# Substitutions in a nanobody directed at the ABC transporter Uup C-terminal domain-containing protein

The target was the ABC transporter Uup C-terminal domain-containing protein from unclassified Flavobacteriales.

Target sequence: MVLFIIHYQKEFKKIQHLEKENSKVKSDVKKLSFNEKYEFDNIEKELVDLENEKKKLEENLQKANVAINEIVQITKRLANVVEIIDNKELRWLELSEKQ

Starting nanobody, numbered sequentially along the chain: QVQLQESGGGLVQAGGSLRLSCAASGSISSPDEMGWYRQAPGKEREFVATITENGLAFYADSVKGRFTISRDNAKNTVYLQMNSLKPEDTAVYYCAVIKEPDDDSDGAIAYWGQGTQVTVSS

The predicted pose of the binder on its target:
């Protein structure tokens, strides 16, 4: 918990510093469209839900007496969830740079 | 007929390392997952690590950071590098190879090895 919070704070400060550096670049990039703003708000909610599902799947993987067929279904869903999270995080970053 | 041969077990001092190997042979191609399970005396078999066909690995919390699973798809072989071994790691380690049916039905087929003993002395 504490290490996770410290890491997040360091990443947040790094982002703020980069935003100052980028203010020297002409930022005529369009603001988020209405559809992009709607997508941006939904992506944040979807990422929270996906991270919670990932945590539950990881917890289920650690349970004693899990049948091997069940382990396979868990790891198959985990692999898919990880891919979806990665794609949405990239899209989230793309949209966040337009705000 | 599918045959699994584990190797690499043995007796090791706490803090030591072992590398397990498991080669799958016979009428099996492109397993969906390969993995390692273990069973200590008087306990039920427990999950240790598994790796998907695409190389995504999953671990039990008790071994994360100490064990590394890998696979060689060309050889149908899975490996388990076990570092910083503890007496609690003492168990028979079983290789498992898992093939899901092509028609998306439930019912993955698991093939098990005969097991290799790992004993970690304090």
């Amino acid at each position: 918990m504490v290490l996770f919070i410290i890491h997040y704070q360091k990443e947040f400060k790094k982002i703020q510093h980069l935003e100052k550096e980028n203010s020297k670049v002409k930022s005529d990039v369009k603001k988020l469209s209405f559809n992009e703003k709607y997508e941006f708000d939904n992506i944040e909610k979807e990422l929270v839900d996906l991270e919670n599902e990932k945590k539950k799947l990881e917890e289920n993987l650690q349970k004693a007496n899990v049948a091997i067929n069940e382990i396979v279904q868990i790891t198959k869903r985990l692999a898919n969830v990880v891919e979806i999270i990665d794609n949405k995080e990239l899209r989230w970053l793309e949209l966040s740079e337009k705000q | 007929q599918v045959q699994l041969q584990e190797s690499g077990g043995g007796l090791v001092q706490a803090g030591g390392s072992l590398r397990l190997s498991c080669a799958a042979s016979g009428s099996i191609s492109s397993p969906d997952e390969m993995g390692w399970y273990r069973q200590a005396p008087g306990k039920e078999r427990e999950f240790v690590a598994t790796i998907t066909e695409n190389g995504l690995a999953f671990y039990a919390d008790s071994v994360k950071g100490r064990f590394t699973i890998s696979r060689d798809n060309a050889k149908n072989t899975v490996y388990l590098q076990m570092n910083s071994l503890k007496p609690e790691d003492t168990a028979v380690y079983y290789c498992a190879v898992i093939k899901e049916p092509d028609d998306d039905s439930d019912g993955a087929i698991a093939y098990w090895g005969q097991g290799t003993q790992v004993t970690v002395s304090s």

All structures and effects on binding described here were predicted computationally rather than measured.

## Asn54Ser

Asn54, in CDR2 of the binder, had no stable contact with the target. Its replacement with serine rendered the binder neither more nor less potent in the prediction. Ser54 likewise found no partner, so the exchange of small polar residues apparently mattered little in this context. The starting sequence remained the template, the design on which the next mutant was built.

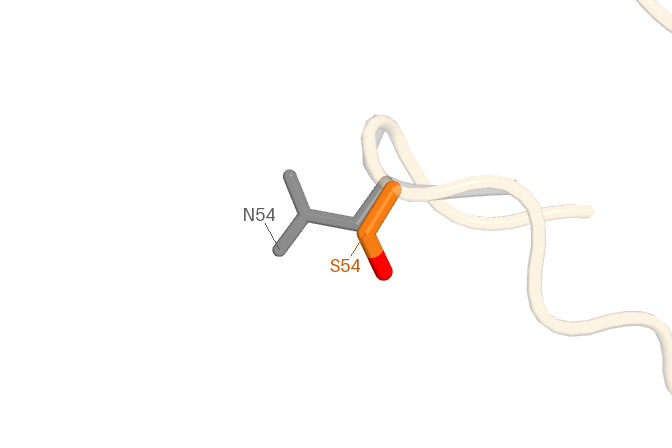
Asn54Ser, with the old side chain in gray and the new in orange; target residues, blue in the close-ups, are too distant to be drawn here. Each close-up shows one of several predicted models, with close polar atoms joined by dashes; the text goes by what most predictions agree on, which may be fewer bonds.

## Phe58Trp and Gly107Ser

This mutant combined Phe58Trp in CDR2 with Gly107Ser in CDR3. Phe58 had rested against target residues Leu61, Thr75 and Leu78, while Gly107 had only grazed the target's Asn69. The predicted result for binding was a large gain, and the mutant became the template.

Trp58 kept the contacts of phenylalanine and also reached the target's Ala79. Ser107 had no consistent partner, and a salt bridge between binder Glu100 and target Lys76 was lost. The larger ring may have covered this mostly nonpolar helical surface more fully, but the gain could not be assigned to either substitution alone.

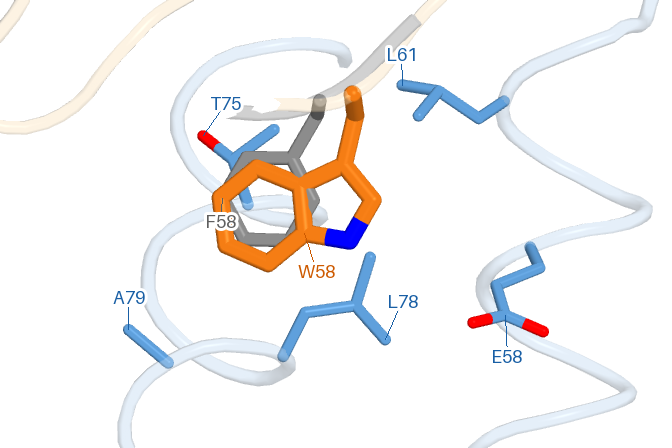
Phe58Trp, shown with target residues Glu58, Leu61, Thr75, Leu78 and Ala79.

## Asn54Ser with Trp58 and Ser107 present

Asn54Ser was next made in the new template, where Asn54 still lacked a stable target contact. Predicted binding dropped sharply, and the substitution was not kept. The mutant could not be placed on the target with confidence. The contacts offered no explanation, but the result cautioned against assuming that a substitution tolerated in one template will be tolerated in another.

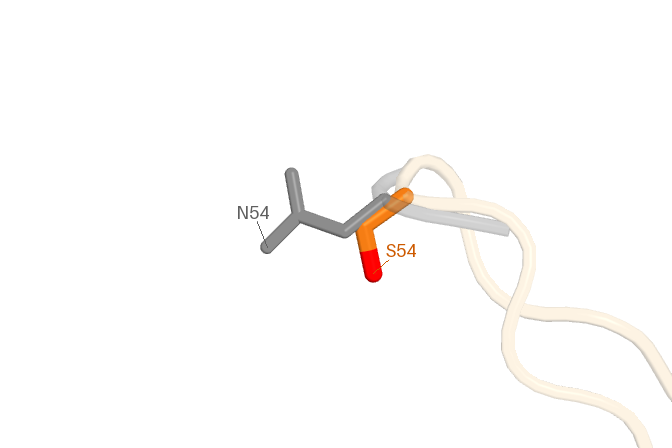
Asn54Ser, with no target residue near enough to be drawn.

## Ser105Ala

Ser105, in CDR3, did not engage the target consistently. Under Ser105Ala, the computed affinity did not move appreciably, and serine was retained. Ala105 also had no regular contact, suggesting that the hydroxyl contributed little to the interface.

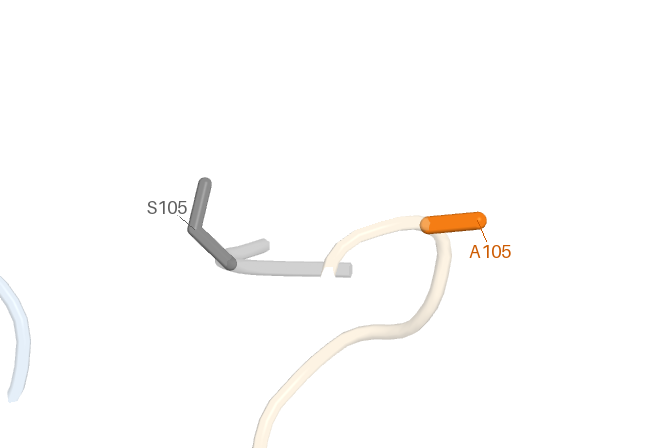
Ser105Ala, with the old binder laid onto the new pose and no target residue within drawing range.

## Glu33Gln

Glu33, in CDR1, formed a hydrogen bond with the target's Thr75. Relative to the template, Glu33Gln strengthened the modelled association, and it was carried forward.

Gln33 preserved the hydrogen bond and also packed against Thr75. The target's Gln62 gained a contact with binder Phe47 and a further hydrogen bond with binder Asp61, but lost its bond to the backbone of binder Tyr59. The binder's Glu100 came against target Val72, while its Tyr37 and Phe47 left target Ile68 and Ile71, respectively. A neutral amide probably suited this site because it can bond to a threonine without the cost of partly burying a charge.

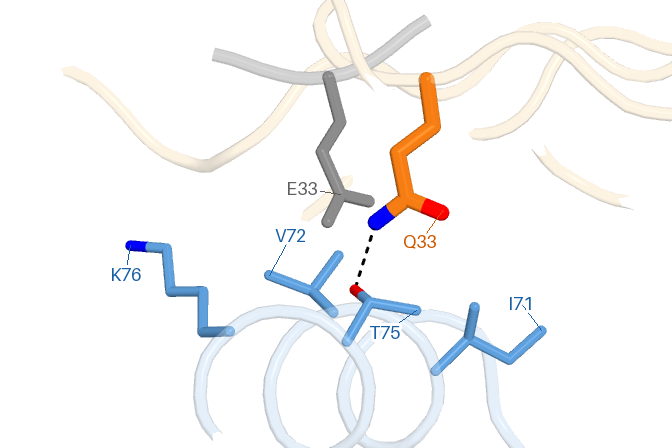
Glu33Gln, shown with target residues Ile71, Val72, Thr75 and Lys76.

## Glu100Ser

In the current template, Glu100 of CDR3 lay against the target's Val72 and again formed a salt bridge with its Lys76. In the presence of Glu100Ser, predicted binding appeared greatly diminished, and the mutant was discarded.

Ser100 made a hydrogen bond to Lys76 but did not pack on Val72. Among other rearrangements, the target's Gln62 lost contacts with binder Phe47 and Asp61, and its Asn69 lost a bond to the backbone of binder Ala108. Glutamate presumably offered both the length to cover the valine and the charge to complement the lysine, neither of which serine could supply.

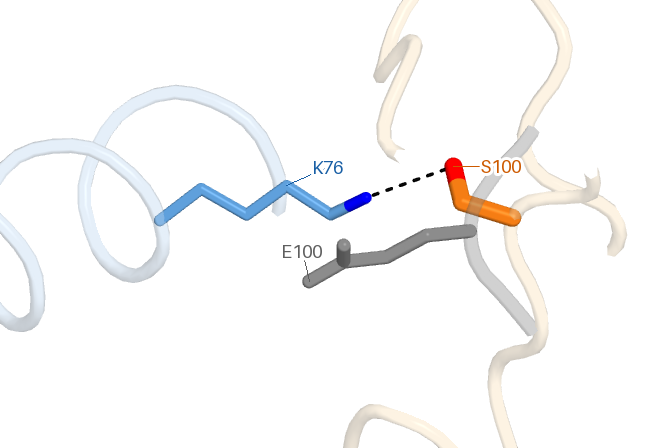
Glu100Ser beside target Lys76, with the old binder laid onto the new pose.

## Thr50Val and Leu56Glu

Both substitutions lay in CDR2, where Thr50 lightly touched target residues Leu61 and Thr75, and Leu56 packed against target Ala79. Together they rendered the binder far less potent in the prediction, and neither was kept.

Val50 merely brushed Thr75, and Glu56 had no stable partner. The binder shifted on the target, gaining some contacts but losing the same ones to Gln62 and Asn69 as the preceding mutant. A carboxylate is a poor match for the methyl group of alanine, which made Leu56Glu a plausible cause, although the two effects were not separated.

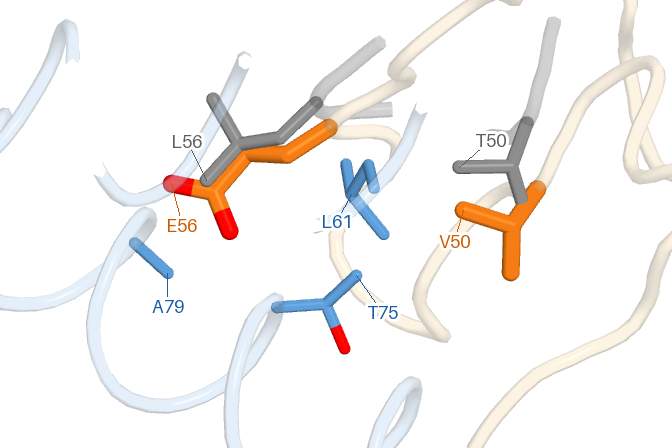
Thr50Val and Leu56Glu, shown with target residues Leu61, Thr75 and Ala79.

## Trp58His

The binder's Trp58 covered target residues Leu61, Thr75, Leu78 and Ala79. When the histidine variant was examined, the result was a loss of predicted binding, so tryptophan stayed. His58 held on to the leucines but no longer packed against Thr75 or Ala79. Its small, polar ring was probably a poorer partner for this largely hydrophobic patch.

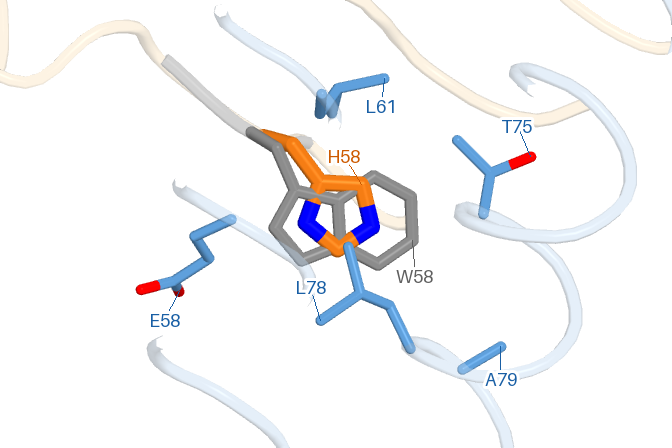
Trp58His, shown with target residues Glu58, Leu61, Thr75, Leu78 and Ala79.

## Ser107Arg

Ser107 of CDR3 made only glancing contact with the target's Asn69 in this template. Given Ser107Arg, computed binding stayed level, and the template was unchanged. Arg107 touched Asn69 just as lightly, which suggested a position at the rim with room for a long, charged side chain but little use for one.

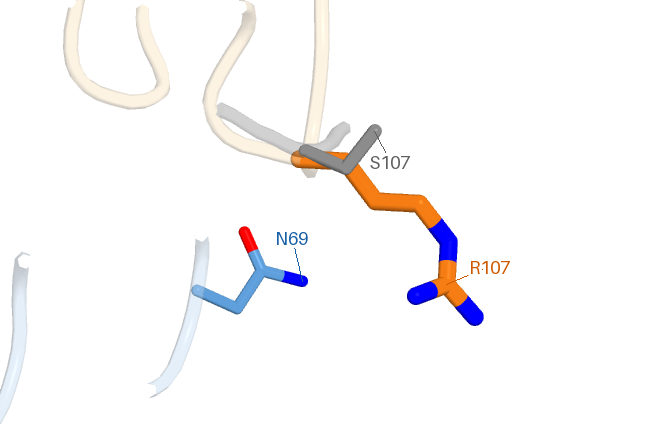
Ser107Arg, shown with target Asn69.

## Tyr59Lys

Tyr59, in CDR2, was in marginal contact with the target's Gln62. Under Tyr59Lys, the predicted affinity moved downward, and the substitution was not adopted.

Lys59 bonded to Gln62 through its backbone, but the binder shifted. Its Phe47 and Asp61 lost contacts with Gln62, and its Gln33 no longer packed against target Thr75. New packing by binder Tyr37, Phe47 and Thr50 apparently did not compensate. The loss may have reflected this repositioning, although the contacts did not show why lysine caused it.

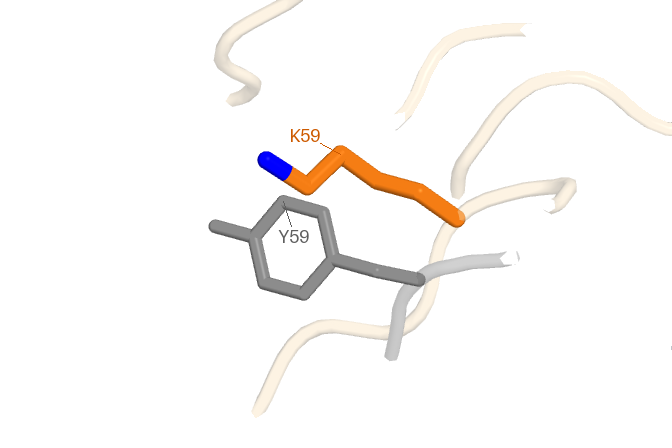
Tyr59Lys, with no target residue close enough to appear.

## Thr52Ile

Thr52, in CDR2, had no steady partner on the target. Relative to the template, Thr52Ile was predicted to strengthen the association, and this mutant became the new template.

Ile52 lightly touched target residues Thr75 and Ala79. In CDR3, Ser107 gained a hydrogen bond to the target's Asn69, while Ala108 stopped packing against that residue. Isoleucine may have extended the nonpolar surface formed by binder Leu56 and Trp58, though its direct contacts were too light to make this explanation certain.

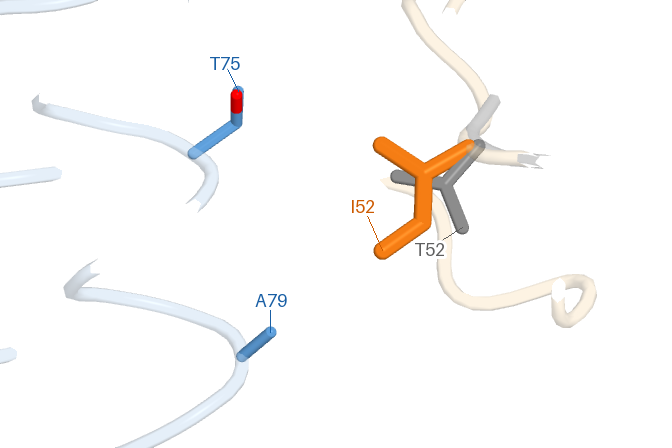
Thr52Ile, shown with target residues Thr75 and Ala79.

## Trp58Phe

The binder's Trp58 now contacted the target's Glu58 as well as its Leu61, Thr75, Leu78 and Ala79. With phenylalanine restored, modelled binding appeared unaffected, and tryptophan was retained.

Phe58 packed only against Thr75 and Leu78, but binder Ala60 came against target Gln62, and binder Lys64 formed a salt bridge with target Glu58. These additions may have offset the smaller footprint. Either hydrophobic aromatic residue thus seemed adequate here, a further reason not to credit the earlier double mutant's gain to tryptophan alone.

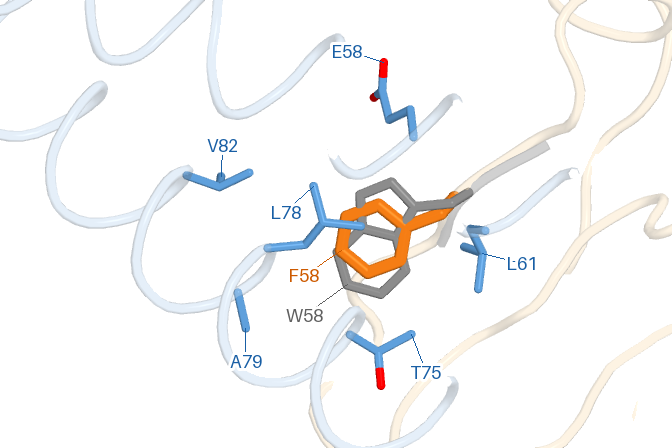
Trp58Phe, shown with target residues Glu58, Leu61, Thr75, Leu78, Ala79 and Val82.

## Tyr59Ser

The binder's Tyr59 still only skimmed the target's Gln62. Tyr59Ser left the predicted potency essentially as it was, and tyrosine stayed in the template. Ser59 made the same faint contact. The ring therefore seemed dispensable, and its removal was unlikely to explain the loss seen with lysine.

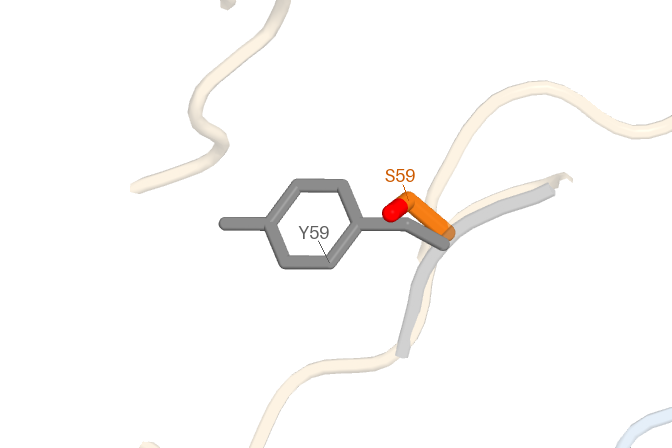
Tyr59Ser, with no target residue near enough to be shown.

## Ile52Gln

The binder's Ile52 sat in light contact with target residues Thr75 and Ala79. For the glutamine variant, the computed result was a loss of binding relative to the template, which kept isoleucine.

Gln52 packed against Thr75 and formed a hydrogen bond to its backbone. However, binder Trp58 lost its packing on target Glu58, Thr75 and Ala79, gaining only Val82. The polar side chain may have disturbed the neighbouring ring, at a cost that the new bond did not repay.

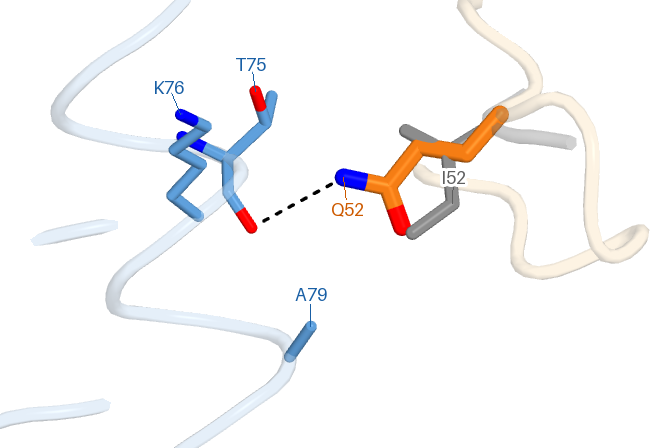
Ile52Gln, shown with target residues Thr75, Lys76 and Ala79.

## Thr50Glu

Thr50 of CDR2 grazed target residues Leu61 and Thr75. Given Thr50Glu, predicted binding dropped, and the mutant was set aside. Glu50 packed against Thr75 but made no hydrogen bond or salt bridge with the target. An unpaired charge beside this uncharged surface probably cost more than the closer packing returned.

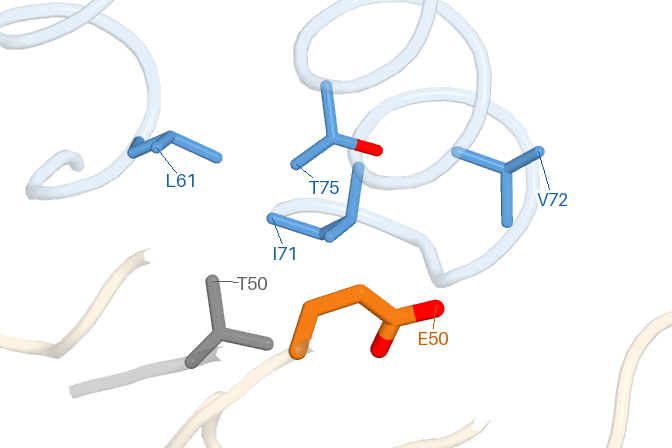
Thr50Glu, shown with target residues Leu61, Ile71, Val72 and Thr75.

## Leu56Val

The binder's Leu56 rested on the target's Ala79. Under Leu56Val, the modelled affinity moved downward, so leucine was kept.

Val56 had no stable target contact. Binder Trp58 also parted from target Glu58, and binder Ser107 lost its bond to target Asn69. Valine was presumably too short to reach the alanine. Together with the earlier glutamate, this suggested that the position needed both length and nonpolar character.

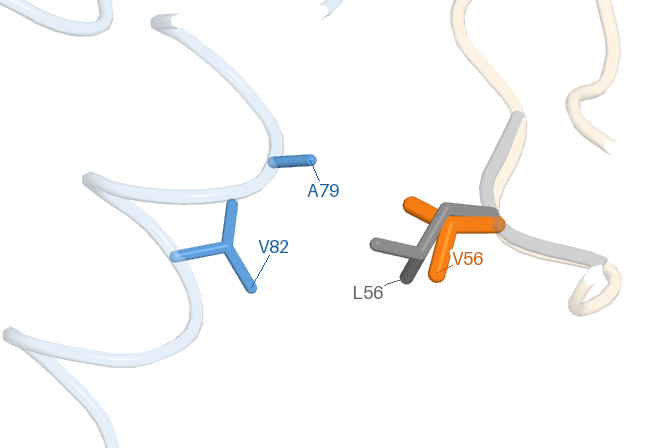
Leu56Val, shown with target residues Ala79 and Val82.

## Tyr59Phe

This substitution removed the hydroxyl from binder Tyr59, which lay at the fringe of the target's Gln62. Relative to the template, Tyr59Phe did not alter the predicted association, and it was not carried forward. Phe59 touched Gln62 just as faintly, in keeping with the serine mutant's indication that this side chain added little.

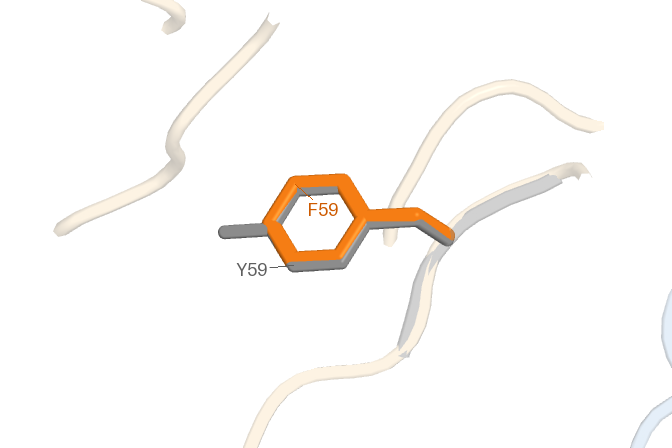
Tyr59Phe, with no target residue close enough to be drawn.

## The final design

The best design was the template established by Thr52Ile, carrying Glu33Gln, Thr52Ile, Phe58Trp and Gly107Ser. It was predicted to bind far better than the starting nanobody, and its interface was modelled with confidence.

Final sequence: QVQLQESGGGLVQAGGSLRLSCAASGSISSPDQMGWYRQAPGKEREFVATIIENGLAWYADSVKGRFTISRDNAKNTVYLQMNSLKPEDTAVYYCAVIKEPDDDSDSAIAYWGQGTQVTVSS

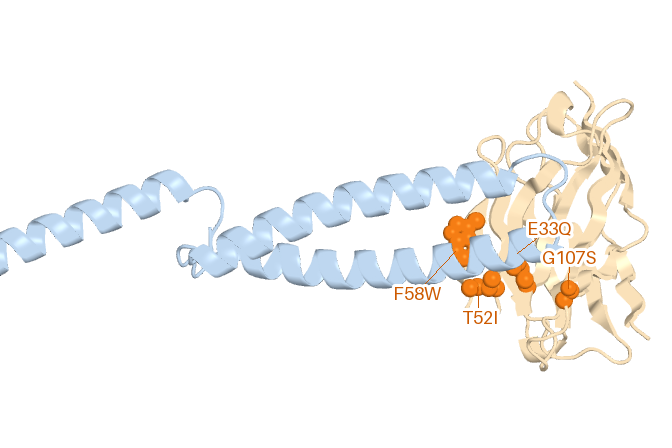
The whole final complex, with the target in pale blue, the binder in pale orange and the side chains that differ from the start as orange spheres.

## What the target asked of a binder

The predictions favored nonpolar coverage of the helical surface formed by target Leu61, Thr75, Leu78 and Ala79. In the binder, this meant tryptophan or phenylalanine at position 58, leucine at 56 and isoleucine at 52. They also favored a neutral amide at position 33, facing target Thr75, and glutamate at 100, spanning target Val72 and Lys76.

Other contacts completed the modelled interface, although their importance was less well established. Binder Phe47 and Asp61 engaged target Gln62, Ile98 and Ala110 covered target Ile68, and Ser107 and the Ala108 backbone bonded to target Asn69. Binder position 59 tolerated serine or phenylalanine, 105 alanine and 107 arginine.

The predictions argued against shortening binder residues 56 and 100, and against glutamate at 50, glutamine at 52, histidine at 58 or lysine at 59. Asn54 was best left alone despite its lack of contacts. Overall, they favored hydrophobic packing with charge placed only where the target offered a partner, and an added hydrogen bond did not make up for disturbing that packing.